Q: The target is a Tyr recombinase domain-containing protein from Bacteroidota, possibly a single domain of it.

Target sequence: MNEAELVKLFNSLPNKKHKAMLFTAYSAGLRVSEIVALKIRDIDSKRMQLFIEKAKGKKDRYVNLSPILLDILRNYVKTYIPKPKVCLFESEQTGTSYPTRTVQQIFNNAKHKAGIRKEIGVHSLRHSFATHLLDKGTDIRYI

Starting minibinder: HHHHHDEDEDEELEAALEIFGKIALGLAAALGSPRIMARVRRSHRNARIFLRVKREYGPSVSPEELRRLTREAIRRQ

A model of the two together, with the target as the first chain:
């Protein structure tokens, strides 16, 4: 997915929650399974880290939390209705975490609205240049 | 030609920064947050300064020295 398509994709997401959710996947390089499992308590603003609970076959880890992402997440939590309580990104239908297939549907709907015909999924966000930039740049911490 | 290779990496990083900035600004606008917009603009300027410093000094200095030089360059802006 090229850069122009990525911008169009984000502009095609329908609400602040979906934008914040996929931006977190993009900017922090997270898998769909990790995004749906994120809780508000996993945001460590003192250490500027996200806690990623142990995935299948993997250890718990921390990823860097950019100041931009933190500001976006705080604004989302403060202003979005209904307000999230435990899961950072709640399904309004259930009041709990999204199923991973629902996040994939959210991505596919935005992809089609943006006119993107490629056979790509949500995982393509974590392989973006922004993820690569964060991995290389200790100095991205100025963001 | 191998000097050209180094320039391609810097161009790739700068392009990635531009796209990150565009997406983050779009989210800031959707959230109605001038504070987030100001942070994105400031962070984008500071990251560009870092890339300029890294291109000038990169292999010659430590990551800590790059940070120090970058902070000084930001302060002069």
């Amino acid at each position: 997915m090229n850069e122009a398509e990525l911008v169009k994709l984000f502009n095609s997401l329908p609400n602040k929650k979906h934008k914040a959710m996929l931006f977190t996947a993009y900017s922090a390089g997270l898998r769909v399974s990790e995004i749906v499992a994120l809780k508000i308590r996993d945001i460590d603003s003192k250490r500027m880290q996200l806690f990623i609970e142990k995935a299948k076959g993997k250890k718990d880890r921390y990823v860097n939390l950019s100041p931009i992402l933190l500001d976006i997440l705080r604004n989302y939590v403060k202003t979005y209705i209904p307000k999230p309580k435990v899961c950072l990104f709640e399904s309004e239908q259930t009041g709990t975490s999204y199923p991973t297939r629902t996040v994939q549907q959210i991505f596919n709907n935005a992809k089609h609205k943006a006119g993107i015909r490629k056979e790509i999924g949500v995982h393509s966000l974590r392989h973006s240049f922004a993820t690569h930039l964060l991995d290389k740049g200790t100095d991205i911490r100025y963001i | 030609h191998h000097h050209h290779h180094d320039e391609d990496e810097d161009e790739e990083l700068e392009a990635a920064l531009e796209i990150f900035g565009k997406i983050a600004l779009g989210l800031a606008a959707a959230l109605g947050s001038p504070r987030i917009m100001a942070r994105v603009r400031r962070s984008h300027r500071n990251a560009r300064i870092f890339l300029r410093v890294k291109r000038e000094y990169g292999p010659s200095v430590s990551p800590e020295e790059l940070r120090r030089l970058t902070r000084e360059a930001i302060r002069r802006q």

A: Every structure and every effect on binding described here comes from computation, not experiment.

Q: What do Leu31Ile, in the binder's first helix, and Ile36Met and Arg39Lys, in its second, do together?

A: The modelled interaction stays about the same, so the starting design remains the parent, the best so far. Ile31 trades the target's Ile72 and Asn75 for Lys19, Met36 lets go of target Asp71, and Lys39 touches Asp71 without arginine's salt bridge. That bridge seems dispensable, at least in this combination.

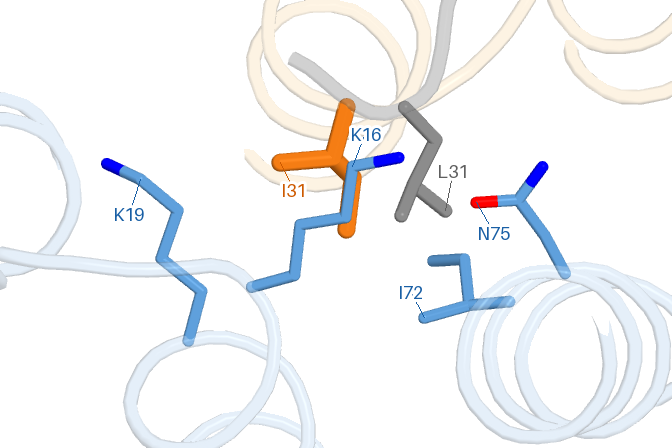
Leu31Ile, with the old side chain gray, the new one orange, and target Lys16, Lys19, Ile72 and Asn75 blue. Each close-up shows one of several predicted models, with close polar atoms joined by dashes; the discussion ignores those that don't recur across predictions.

Q: And Arg67Glu, in the third helix?

A: Predicted binding hardly changes, and the parent stays. Arg67 lies near the target's like-charged Arg141 and makes a backbone hydrogen bond to Tyr142, whereas Glu67 touches Ile140 instead. Any relief from repulsion may be offset by the lost contacts.

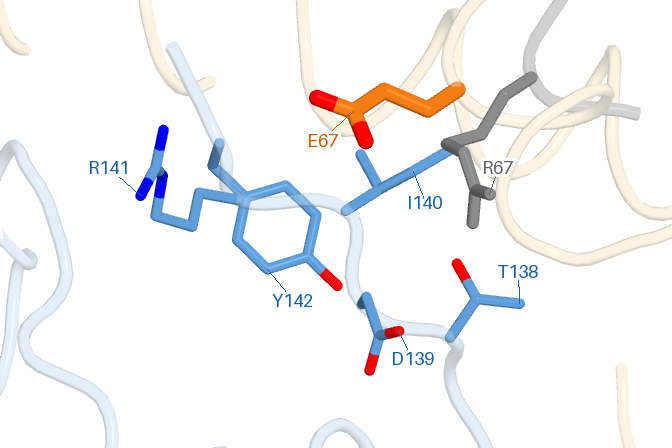
Arg67Glu beside target Asp139, Ile140, Arg141 and Tyr142.

Q: The next step combines Glu12Asp and Leu27Val in the first helix with Phe50Tyr in the second. What happens?

A: The modelled interaction gets stronger, and all three mutations pass into the new parent. Asp12 loses the target's Phe129, while the smaller Val27 keeps Phe23 and Ile72 but gives up Phe10 and Lys19. Tyr50 meets target Asp139 and Tyr142, where phenylalanine had no lasting contact. Its hydroxyl may suit that partly polar loop, but no mutation can be credited alone.

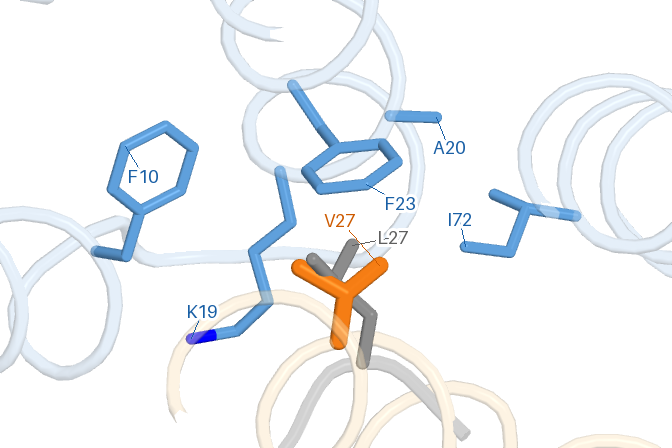
Leu27Val among target Phe10, Lys19, Phe23 and Ile72.

Q: What about Ala16Val and Ile19Phe in the first helix, plus Tyr50Trp?

A: This is expected to be a much weaker binder, so it is set aside. Val16 adds the target's His132, Phe19 leaves Phe129 for Asn2 and Leu6, and Trp50 moves from Asp139 and Tyr142 to Thr138, Ile140 and Ile143. All three are larger, and their combined bulk may disturb the fit.

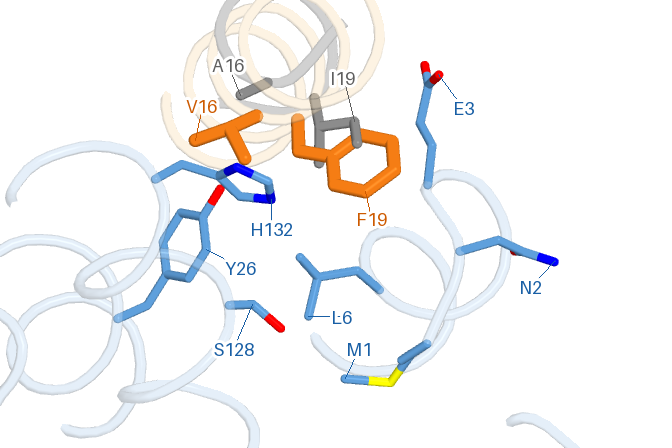
Ile19Phe and Ala16Val near target Asn2, Glu3, Leu6 and His132.

Q: How does Ile19Arg fare alone?

A: The modelled interaction gets far weaker. Ile19 touches the target's Glu3 and Phe129; arginine keeps only Glu3 and forms no salt bridge with it. Taken with the phenylalanine variant, this suggests a preference for a compact hydrophobic side chain. Isoleucine stays.

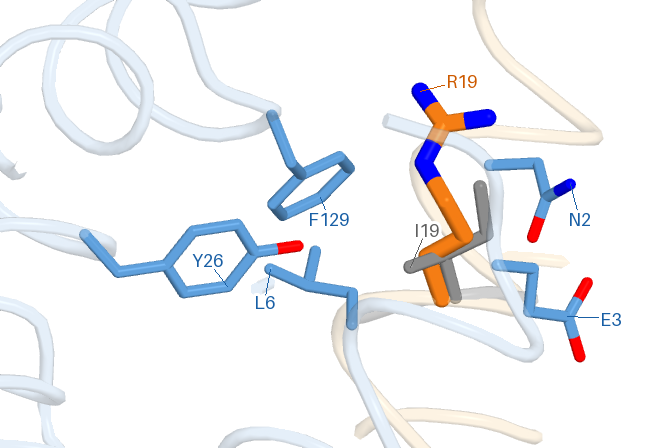
Ile19Arg near target Glu3, Leu6 and Phe129.

Q: And Lys22Met, one turn along that helix?

A: A weaker binder is expected, so lysine is kept. Methionine preserves the contact with the target's Val7 but cannot replace the salt bridge to Glu3, which probably accounts for the loss.

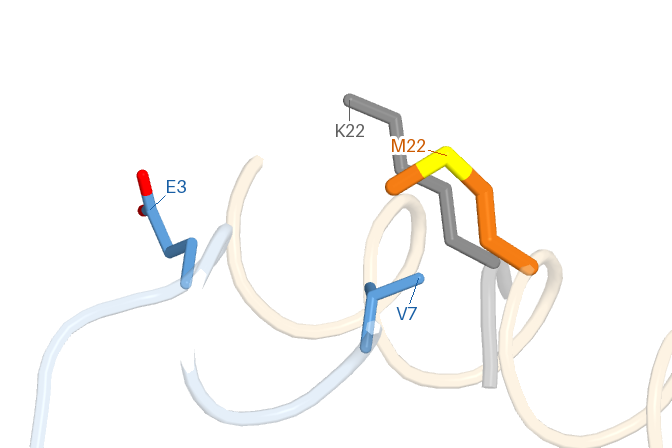
Lys22Met beside target Glu3 and Val7.

Q: What does Ala16Tyr do?

A: It weakens the modelled interaction and is dropped. Tyrosine adds the target's His132 and Leu133 to alanine's contact with Phe129, but the binder's Phe20 loses Tyr26 and its Lys22 loses Val7. A big ring here may nudge the rest of the helix out of place.

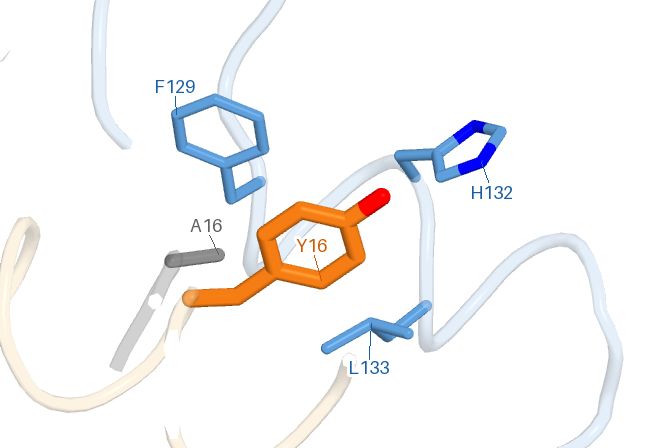
Ala16Tyr against target Phe129, His132 and Leu133.

Q: What about Phe20Met, also in the first helix?

A: The modelled interaction gets weaker, and the parent stands. Phe20 rests among the target's Phe23, Tyr26, Ile68 and Ile143, while methionine misses both isoleucines. A broad, rigid ring probably fills this hydrophobic site better than a slim chain.

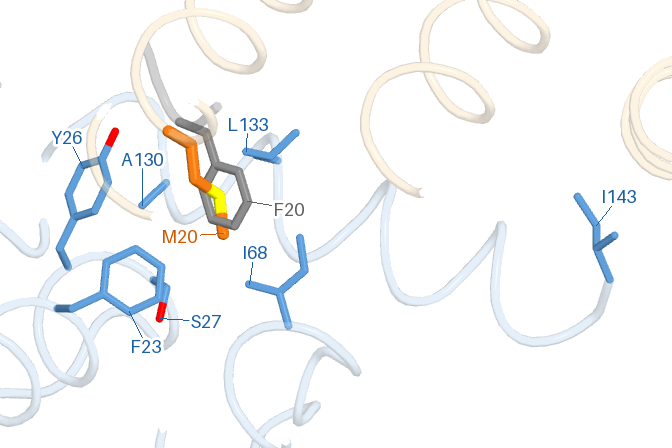
Phe20Met among target Phe23, Tyr26, Ile68 and Ile143.

Q: And Glu9Asp, earlier in the binder?

A: It makes no real difference to predicted binding and is not kept. Glu9 only grazes the target's Lys136, so little is lost when the shorter aspartate falls out of reach.

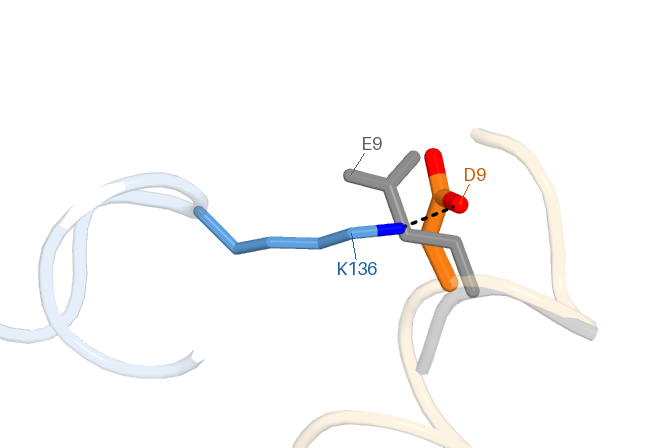
Glu9Asp near target Lys136.

Q: What follows from Leu13Gln and Ala30Leu in the first helix, together with Tyr50Arg?

A: A far weaker binder is expected, and the parent is unchanged. Gln13 keeps the target's Leu133 but loses Lys136, Leu30 adds Asn11, and Arg50 abandons Asp139 and Tyr142 for Ile143. Putting polar groups against hydrophobic residues may be costly, though this step cannot separate the causes.

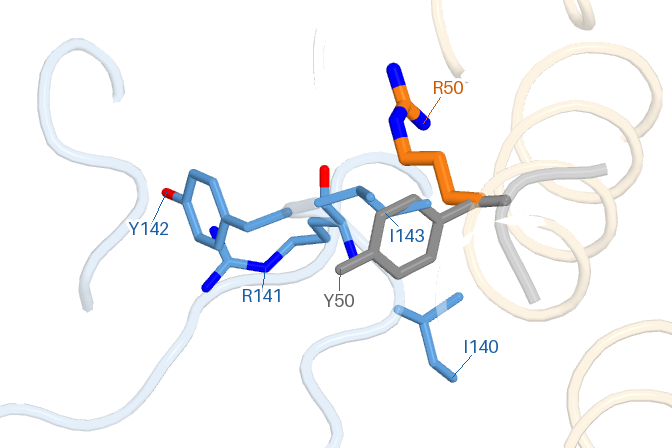
Tyr50Arg near target Ile140, Arg141, Tyr142 and Ile143, with the old binder laid onto the new pose.

Q: What does Ile36Leu do?

A: The modelled interaction gets stronger, making this the parent. Leucine touches the same target residues as isoleucine, Asp71, Ile72 and Asn75, so those contacts do not explain the gain. Its different branching may fit better, or its greater preference for helices may help.

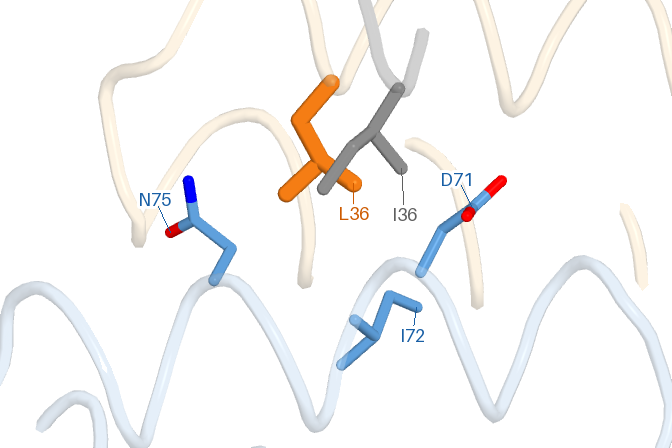
Ile36Leu against target Asp71, Ile72 and Asn75.

Q: How about Glu9Leu and Leu31Met, with Ile74Val in the third helix?

A: The modelled interaction is about as strong as before, and none is carried forward. Leu9 touches the target's Lys136 but loses the salt bridge that glutamate makes in this parent. Met31 exchanges target Tyr76 for Asn75 and gains a backbone hydrogen bond to Lys16, while Val74 loses a faint contact with Ile143. Gains and losses may cancel.

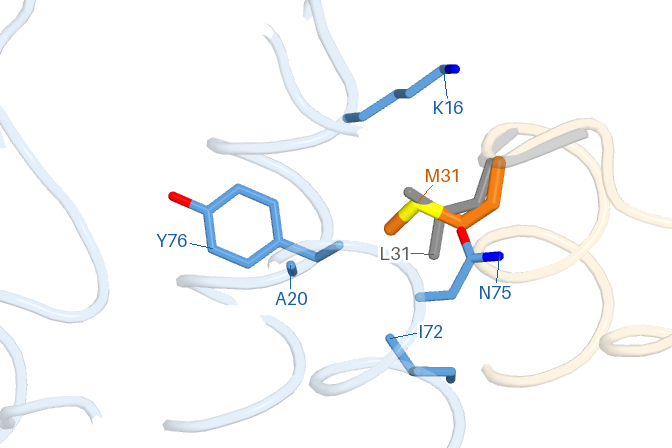
Leu31Met near target Lys16, Asn75 and Tyr76.

Q: And Gly26Ile, in the first helix?

A: This is expected to be a stronger binder, and it becomes the parent. Glycine has no lasting contact, whereas isoleucine reaches the target's Val7, Phe10 and Asn11, and the binder's Val27 now meets Phe10 too. The new side chain probably covers unused hydrophobic surface, and replacing flexible glycine may steady the helix.

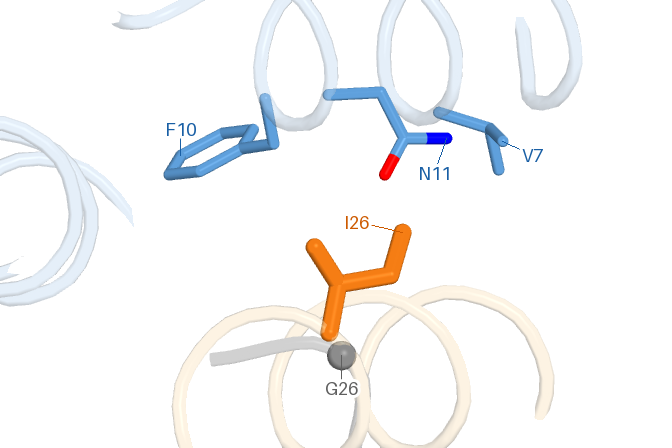
Gly26Ile against target Val7, Phe10 and Asn11.

Q: What happens with Val27Ser, Ser43Ala and Arg71Val, one in each helix?

A: The modelled interaction gets much weaker, so the parent stays. No reliable arrangement of the complex emerges, leaving the new contacts unknown. In the parent, Val27 nestles among the target's Phe10, Lys19, Phe23 and Ile72, Ser43 touches Ile68, and Arg71 brushes Tyr142. Polar serine in valine's largely hydrophobic site is a plausible cause, but an unproven one.

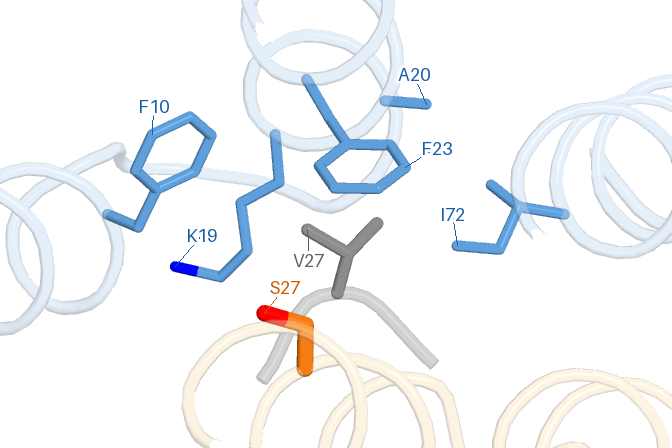
Val27Ser near target Phe10, Lys19, Phe23 and Ile72, with the variant laid onto the parent's pose.

Q: What about Arg67Asn?

A: Predicted binding is essentially unchanged, and arginine remains. In this parent it forms a salt bridge with the target's Asp139 while sitting near positive Arg141. Asparagine gives up both attraction and repulsion, and hydrogen-bonds to Tyr142. As with glutamate, the position seems tolerant.

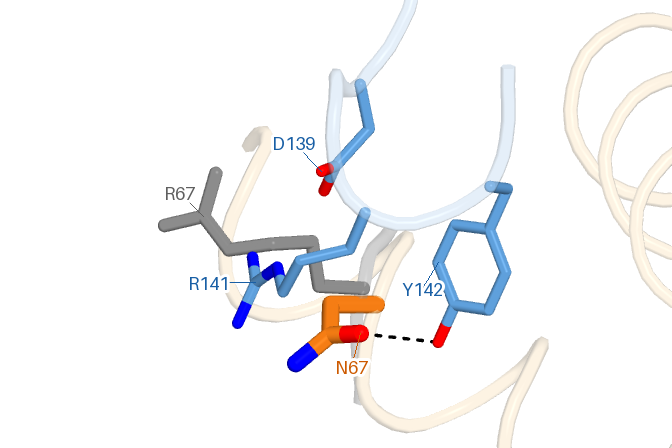
Arg67Asn beside target Asp139, Arg141 and Tyr142.

Q: And Ile26Pro?

A: Expect a much weaker binder; isoleucine is retained. Proline keeps the target's Asn11 but loses Val7 and Phe10. It also lacks the backbone hydrogen that a helix needs for bonding, so it may distort this central part of the interface.

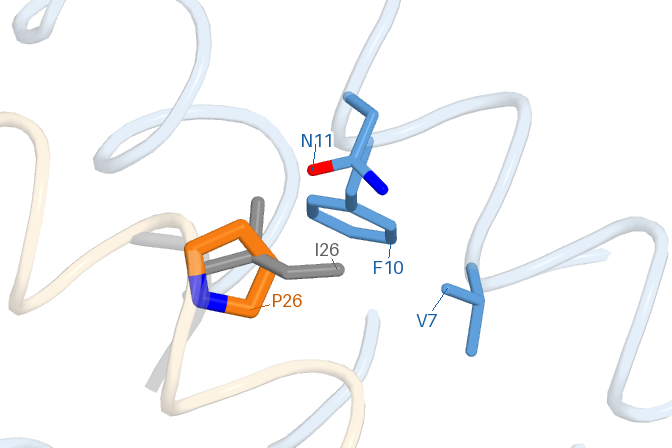
Ile26Pro beside target Val7, Phe10 and Asn11.

Q: What does Leu36Tyr do?

A: The modelled interaction weakens, so leucine stays. Tyrosine keeps the target's Asp71 and Asn75 but leaves Ile72 for Arg74 and Lys78. The binder's Arg39 also ends up near like-charged Arg74. Leucine, isoleucine and methionine all reach Ile72, which suggests that the ring is too bulky for that spot.

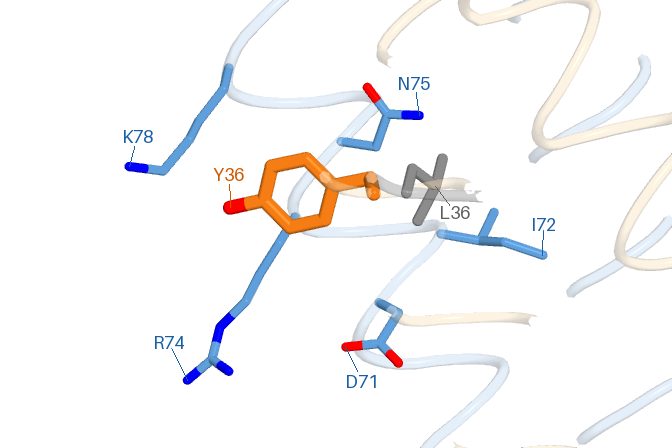
Leu36Tyr near target Asp71, Ile72, Arg74, Asn75 and Lys78.

Q: And Leu13Met, Phe20Val and Arg71Met together?

A: This is expected to be a weaker binder and is not kept. Met13 loses the target's His132, Val20 loses Ser27 and Ile68, and Met71 loses a marginal contact with Tyr142. The shortfall at position 20 echoes Phe20Met, although the other mutations may contribute.

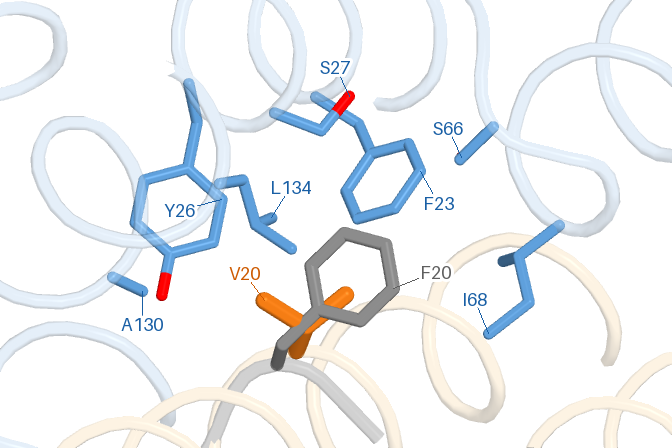
Phe20Val among target Phe23, Tyr26, Ser27 and Ile68.

Q: Which design comes out best overall?

A: The one carrying Glu12Asp, Gly26Ile, Leu27Val, Ile36Leu and Phe50Tyr. It is expected to be a far stronger binder than the start, and its interface is predicted with confidence.

Final sequence: HHHHHDEDEDEDLEAALEIFGKIALIVAAALGSPRLMARVRRSHRNARIYLRVKREYGPSVSPEELRRLTREAIRRQ

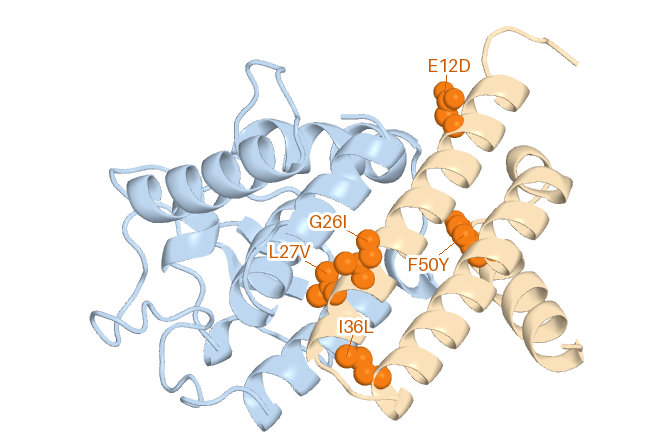
The final complex, with the target pale blue, the binder pale orange and side chains that differ from the start as orange spheres.

Q: What does this target want from a binder?

A: The predictions favor a hydrophobic face on the binder's first helix. Phe20 supplies a ring against the target's Phe23, Tyr26 and Ile68, while aliphatic Ile26 and Val27 cover the patch formed by Val7, Phe10, Phe23 and Ile72. Ile23 sits between them, though no step tests it. Nearby, the favored choices are a small residue at 16, isoleucine at 19, and lysine at 22 to pair with target Glu3.

On the second helix, the predictions favor leucine at 36, against target Ile72. Tyr50 hydrogen-bonds to the backbone of target Asp139 in the final model, but its support, like that for Val27, comes only from combined mutations. Binder positions 9 and 67 look forgiving.

The predictions argue against large rings at 16 or 36, arginine at 19, a slimmer side chain at 20, losing the charge at 22, proline at 26 and, less certainly, a polar residue at 27.